# Mutating a minibinder against antibiotic biosynthesis monooxygenase

Target, an antibiotic biosynthesis monooxygenase from Pseudomonadota: MYGVMGKMKAQPGKRADLVAILLDATADMPGCRSYIVAEDLNDADAIWITEVWDDEASHKASLTLPDVKAAITKARPLIAGFESQTITRVLGGTGL

Starting binder, 82 residues: SKEIKEELKELIKKMVKILEKNRLYTIAEWMESMVEDDFDEDVSEEKLKQFFKSIAKLLPEEDRKEFEELFRKFMEVWRKLQ

Predicted complex (target, then binder):
């Protein structure tokens, strides 16, 4: 399985709007096993995203979905930056 | 002008290739959305620099140097659009 995990910062006061866009757009993506959006409890502007996919190809294909493309365009001005992004080989886990 | 926007588009495409080489596909799509917007977003220079700098830090050293050079050129050209 293919994993993507990272932390990003929203523009000040925009974290909730960014979270709503991400959760709405990612509700039904072929080959997605898990898509978790979490707010950082110590940094009011930070969110964490943890993703698990069947493979690299299904992750890449998700970015061509119309709802995902629309969400990326809408979310872009709400993002201040990226603090990390790590690509992994997922070996398993509870809930997968 | 149209010529300035075409130069910006080419710089974005080069930066996107570096991101895709490093499997940063989602970030590459976020960056490419600027091209789809035809650079019509009203964004401060400071916010745009913050955005590019945050992405550069995710890259290994050789690719980061190349990305930072493209970002420097992008900011120079982008100022002409303002």
């Amino acid at each position: 399985m293919y994993g993507v995990m990272g932390k990003m910062k929203a523009q000040p006061g925009k974290r909730a709007d960014l979270v709503a866009i991400l959760l709405d757009a990612t509700a039904d993506m072929p080959g997605c096993r898990s898509y978790i959006v979490a707010e950082d409890l110590n940094d009011a502007d930070a969110i964490w995203i943890t993703e698990v996919w069947d493979d690299e190809a299904s992750h890449k294909a998700s970015l061509t979905l119309p709802d995902v493309k629309a969400a990326i365009t809408k979310a872009r001005p709400l993002i201040a930056g990226f603090e990390s992004q790590t690509i992994t080989r997922v070996l398993g886990g509870t809930g997968l | 002008s149209k010529e300035i926007k075409e130069e910006l588009k080419e710089l974005i495409k080069k930066m996107v290739k570096i991101l895709e080489k490093n499997r940063l596909y989602t970030i590459a799509e976020w960056m490419e959305s600027m091209v789809e917007d035809d650079f019509d977003e009203d964004v401060s220079e400071e916010k745009l620099k913050q955005f590019f700098k945050s992405i550069a830090k995710l890259l290994p050293e050789e690719d980061r140097k190349e990305f930072e050079e493209l970002f420097r050129k992008f900011m120079e050209v982008w100022r002409k659009l303002q």

The target site has a helical part, bearing Glu56, Lys69, Ile72 and Arg76, and a strand bearing Phe82 and Gln85. The binder meets it with helices 2 and 3 and nearby loops. All structures and binding outcomes here are computed predictions, with no assay behind them.

Each candidate is made from, and compared with, the reference: the best design so far.

## I27L and E36D

What do two conservative mutations in helix 2 do?

Result: Predicted affinity is about the same, so the reference stays. Binder Leu27 still lies against target Phe82 and Gln85, and the shorter Asp36 still pairs with target Lys69.

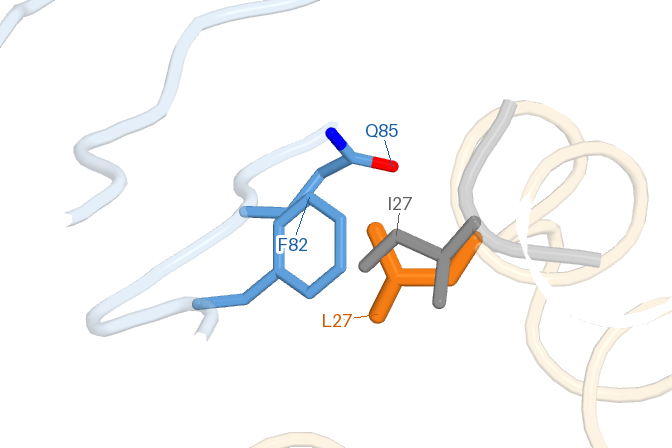
I27L beside target Phe82 and Gln85, with the old side chain gray, the new one orange and target residues blue. In every panel, a dashed line is a polar contact in that particular model; the text follows the consensus of the predictions, so the two can differ.

## I27V, D37R and S54N

What if helix 2 takes a valine and a charge reversal, and helix 3 an asparagine?

Result: Predicted affinity falls. Binder Arg37 puts positive charge beside target Arg76, where aspartate formed a salt bridge. Asn54 loses serine's hydrogen bond to the target Phe82 backbone, and Val27 no longer reaches target Gln85. Any of these may contribute.

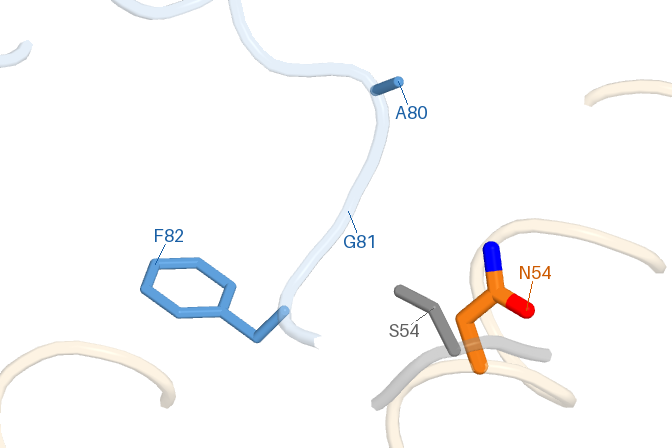
S54N with target Ala80, Gly81 and Phe82.

## T26V and F51A

How does the binder fare without a helix 2 hydroxyl and a helix 3 ring?

Result: Predicted affinity hardly moves, and neither mutation is kept. Val26 cannot make threonine's hydrogen bond to target His59, and Ala51 gives up packing against target Phe82, suggesting that both contacts are dispensable here.

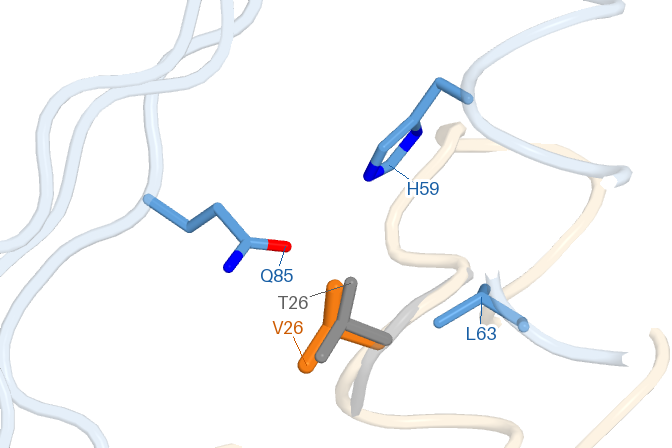
T26V with target His59, Leu63 and Gln85.

## R23V, E29P and W30K

What follows from a loop valine, plus proline and lysine in helix 2?

Result: Predicted affinity is far lower. Binder positions 23 and 29 lose their salt bridges to target Glu56 and Lys69. Proline may also distort the helix, while Lys30 brings a charge to the nonpolar patch of target Ile72, Ile79 and Phe82.

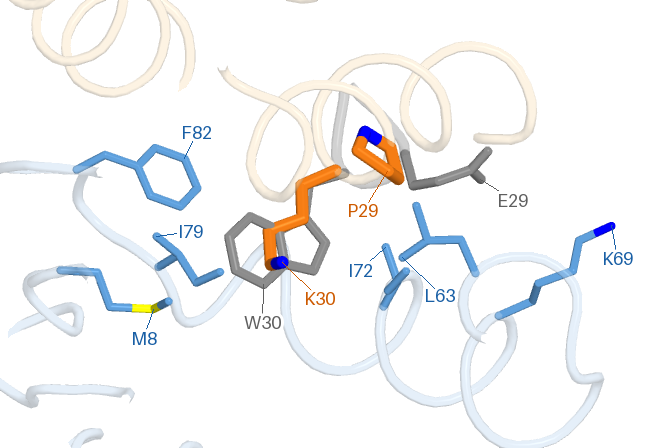
W30K and E29P with target Leu63, Lys69, Ile72, Ile79 and Phe82.

## W30S and E32Q

What if a helix 2 tryptophan shrinks to serine and a nearby acid becomes neutral?

Result: Predicted affinity rises, making this the reference. Trp30 rested on target Ile72, Ile79 and Phe82, whereas Ser30 only grazes target Ile72 and Arg76. Binder position 32 has no steady contact either way, and Ser33 gains one with target Thr73. The contacts do not readily explain the rise.

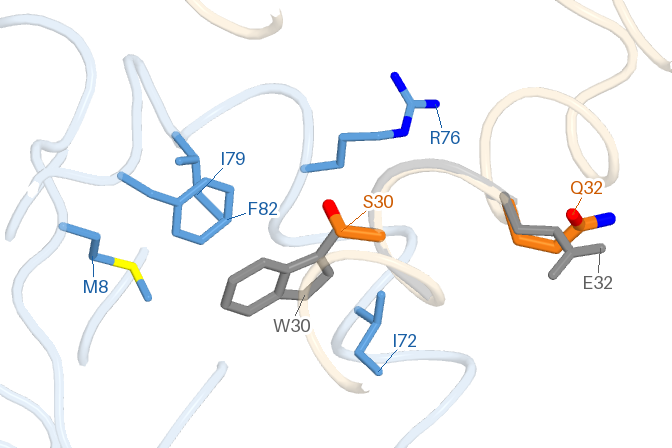
W30S and E32Q with target Ile72, Arg76, Ile79 and Phe82.

## Y25V, E29W and S33Y

What comes of redistributing aromatic rings along helix 2?

Result: Predicted affinity falls sharply. Val25 loses tyrosine's hydrogen bond to target Glu56, Trp29 the salt bridge to target Lys69, and Tyr33 serine's hydrogen bond to target Arg76. Both new aromatic residues reach target Leu63, apparently without compensating.

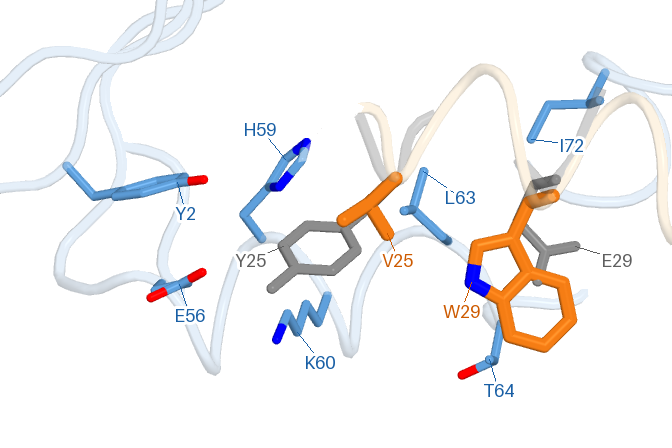
Y25V and E29W with target Glu56, Lys60, Leu63 and Thr64.

## Q50E and E62G

Does it matter if helix 3 gains an acid and helix 4 loses one?

Result: Predicted affinity is essentially unchanged, and the reference stands. Glu50 only brushes target Ala80, where glutamine packed, and binder position 62 makes no lasting contact before or after.

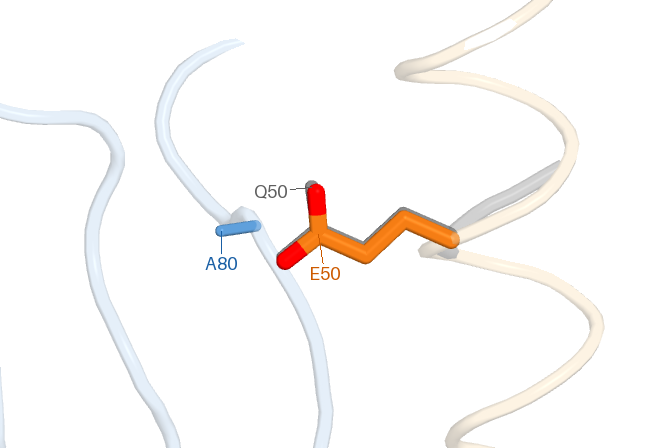
Q50E with target Ala80.

## S30L, E41L and D42G

What about leucine in helix 2, with two acids removed from the following loop?

Result: Predicted affinity is higher, and all three mutations carry forward. Leu30 nestles against target Ile72, Arg76, Ile79 and Phe82, a plausible match for this largely nonpolar patch. Leu41 trades a salt bridge with target Arg76 for a backbone hydrogen bond. Gly42 skims target Pro77, which binder Val43 now packs against. No mutation's share is isolated.

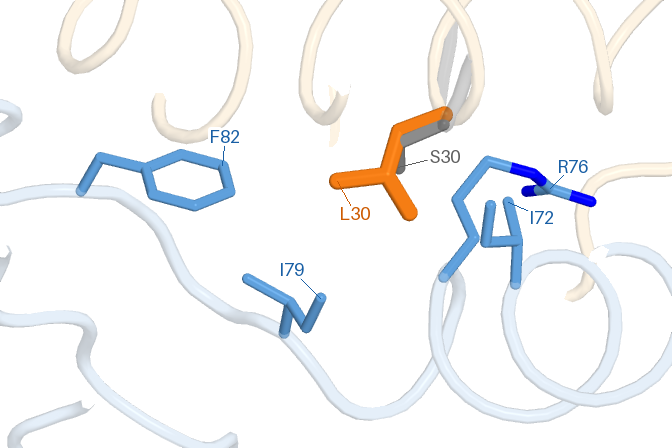
S30L with target Ile72, Arg76, Ile79 and Phe82.

## L24M and F51E

How do a loop methionine and a helix 3 glutamate fare?

Result: Predicted affinity falls. Met24 keeps only faint contact with target Gln85, and Glu51 loses the ring's packing against target Ile79 and Phe82. Since alanine at binder position 51 was tolerated earlier, charge beside nonpolar residues may matter more than the missing ring.

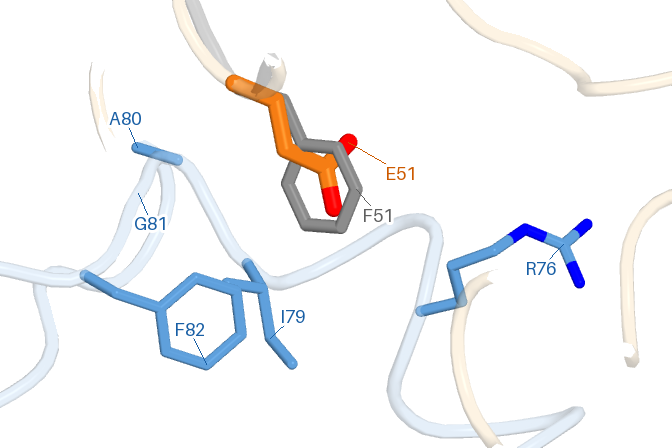
F51E with target Arg76, Ile79, Ala80 and Phe82.

## M31L, D37E and K47Q

What if helix 2 takes a leucine and a longer acid, and helix 3 a glutamine?

Result: Predicted affinity rises, and this candidate becomes the reference. Glu37 keeps the salt bridge to target Arg76 and also reaches target Thr73, while binder Leu41 gains packing on that arginine. Leu31 has no steady contact, and Gln47 meets target Gln11 as lysine did. The longer acid is a plausible but unproven cause.

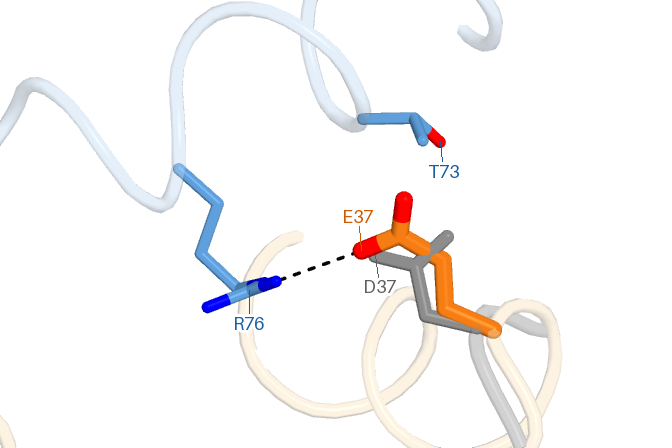
D37E with target Thr73 and Arg76.

## L41A, V43A and I55R

What happens with two loop alanines and an arginine in helix 3?

Result: Predicted affinity is much lower. The alanines let go of target Arg76 and Pro77, and binder Glu36 and Glu37 lose their salt bridges, though Asp40 gains one. Arg55 still touches target Phe82, but its charge probably suits that ring's surroundings less than isoleucine does.

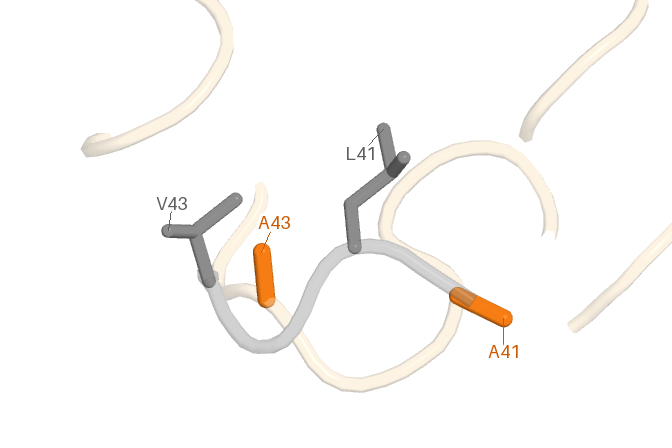
L41A and V43A, with the old binder laid onto the new pose and no target residue close enough to draw.

## L24Q, I55V and L58T

How does the binder respond to a loop glutamine and two smaller helix 3 residues?

Result: Predicted affinity holds about level, leaving the reference in place. Gln24 adds a hydrogen bond to the target Gln85 backbone, Val55 stays against target Phe82, and Thr58 loses leucine's packing on target Phe82 and Ser84. Gain and loss may cancel.

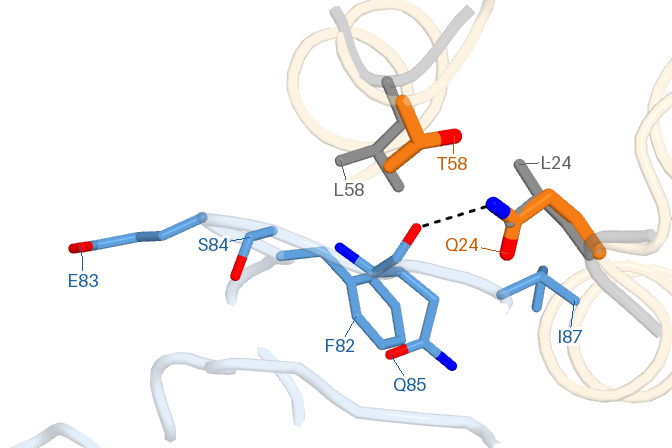
L58T and L24Q with target Phe82, Ser84 and Gln85.

## Y25F, L30M and L41F

What do three nonpolar replacements in helix 2 and the following loop bring?

Result: Predicted affinity is lower. Packing largely persists, with Met30 touching the same residues as leucine. However, Phe25 lacks the hydroxyl to bond with target Glu56, and Phe41 loses the backbone hydrogen bond to target Arg76, which may explain the fall.

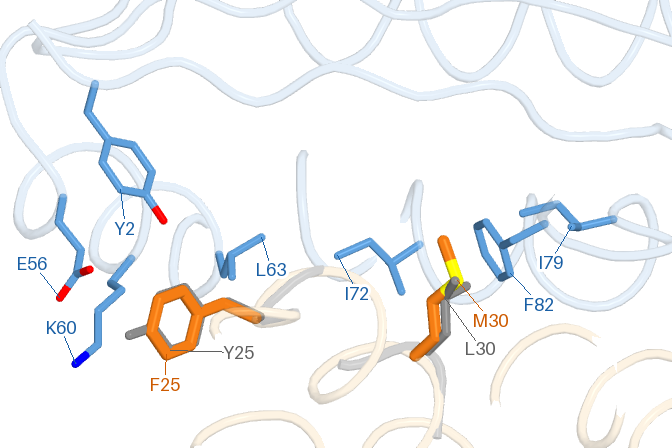
Y25F and L30M with target Glu56, Lys60, Ile72, Ile79 and Phe82.

## N22T, L41H and V43E

What if two loop residues turn polar and helix 1 takes a threonine?

Result: Predicted affinity falls. His41 and Glu43 both bond with target Arg76, but binder Ser33 and Glu37 lose their bonds to it, so the new partners seem to displace the old. Binder position 22 remains at the fringe of target Ile87.

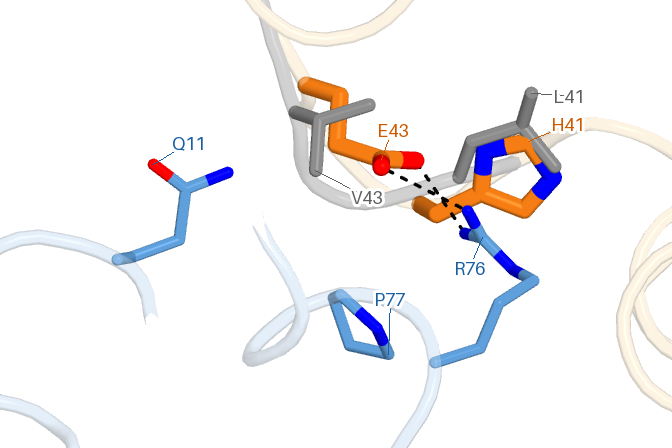
L41H and V43E with target Gln11, Arg76 and Pro77.

## E29Y and S54I

What is the effect of a bulkier residue in each of helices 2 and 3?

Result: Predicted affinity falls steeply. Ile54 lies along the target strand but cannot replace serine's hydrogen bond to the target Phe82 backbone. Tyr29 leans on target Lys69, which loses its salt bridge with binder Glu36. Bulk appears a poor substitute for these polar links.

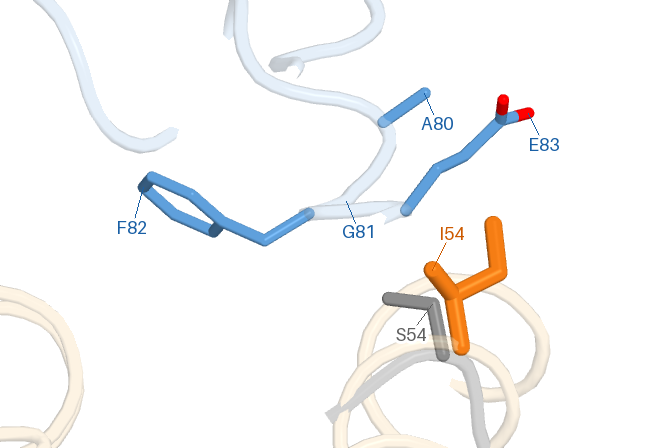
S54I with target Gly81, Phe82 and Glu83.

## L41Y and L58I

What if a loop leucine becomes tyrosine and a helix 3 leucine becomes isoleucine?

Result: Predicted affinity is lower. Tyr41 preserves leucine's contacts with target Arg76, but Ile58, branching nearer the backbone, only grazes target Phe82 and Ser84. Binder Ser33 and Glu36 also lose their bonds to target Arg76 and Lys69, which may contribute.

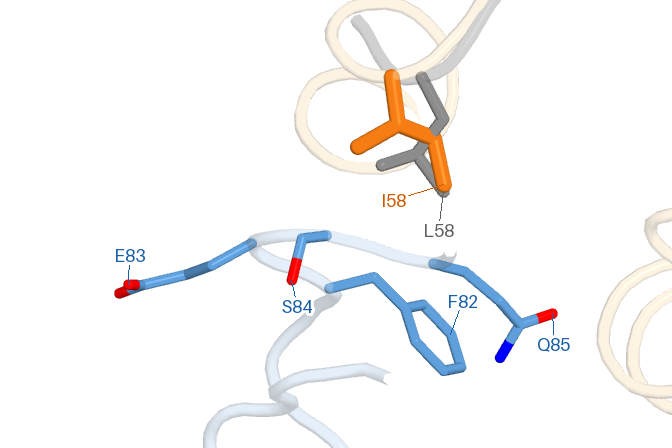
L58I with target Phe82, Glu83, Ser84 and Gln85.

## R23Q and L41K

What comes of moving a positive charge from one loop to another?

Result: Predicted affinity falls. Gln23 still touches target Ile87 but loses the salt bridge to target Glu56. Lys41 leaves target Arg76, perhaps through repulsion, and binder Glu36 and Glu37 lose their salt bridges while Asp40 gains one.

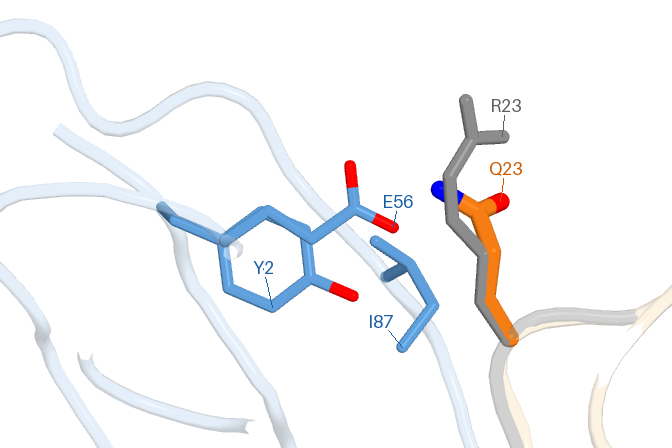
R23Q with target Tyr2, Glu56 and Ile87.

## W30L, M31L, E32Q, D37E, E41L, D42G and K47Q

These net mutations give the best design, reached with the M31L, D37E and K47Q candidate. Its predicted affinity is far higher than the starting binder's, and its interface is modelled with confidence.

Final sequence: SKEIKEELKELIKKMVKILEKNRLYTIAELLQSMVEEDFDLGVSEEQLKQFFKSIAKLLPEEDRKEFEELFRKFMEVWRKLQ

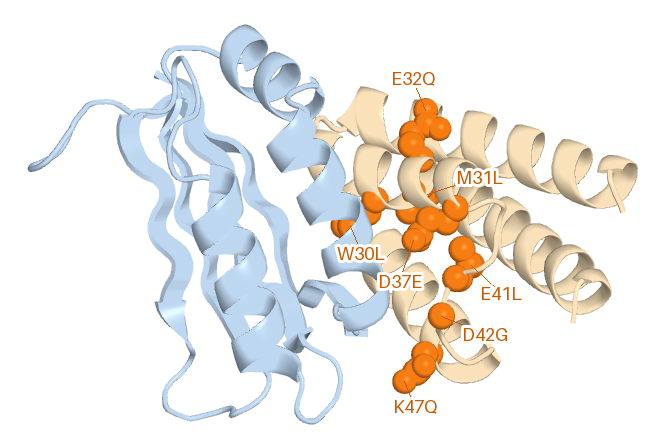
The final complex, with the target pale blue, the binder pale orange and side chains that differ from the start as orange spheres.

What does this target want from a binder?

Mutations always came in groups, so preferences at single positions are inferences. The predictions favor nonpolar side chains around target Phe82, supplied by binder Ile27, Leu30, Phe51, Ile55 and Leu58, with some tolerance for smaller, uncharged residues. They also favor Leu41 and Val43 in the binder loop beside target Arg76 and Pro77.

Around this core, they favor matched polar partners: binder Arg23 and Tyr25 for target Glu56, an acid at 36 for target Lys69, Ser33 and Glu37 for target Arg76, and the small hydroxyl-bearing Ser54 for the target Phe82 backbone.

They disfavor positive charge at binder positions 37 and 41, charged residues at 30, 51 and 55, proline or large rings at 29, and larger side chains at 54.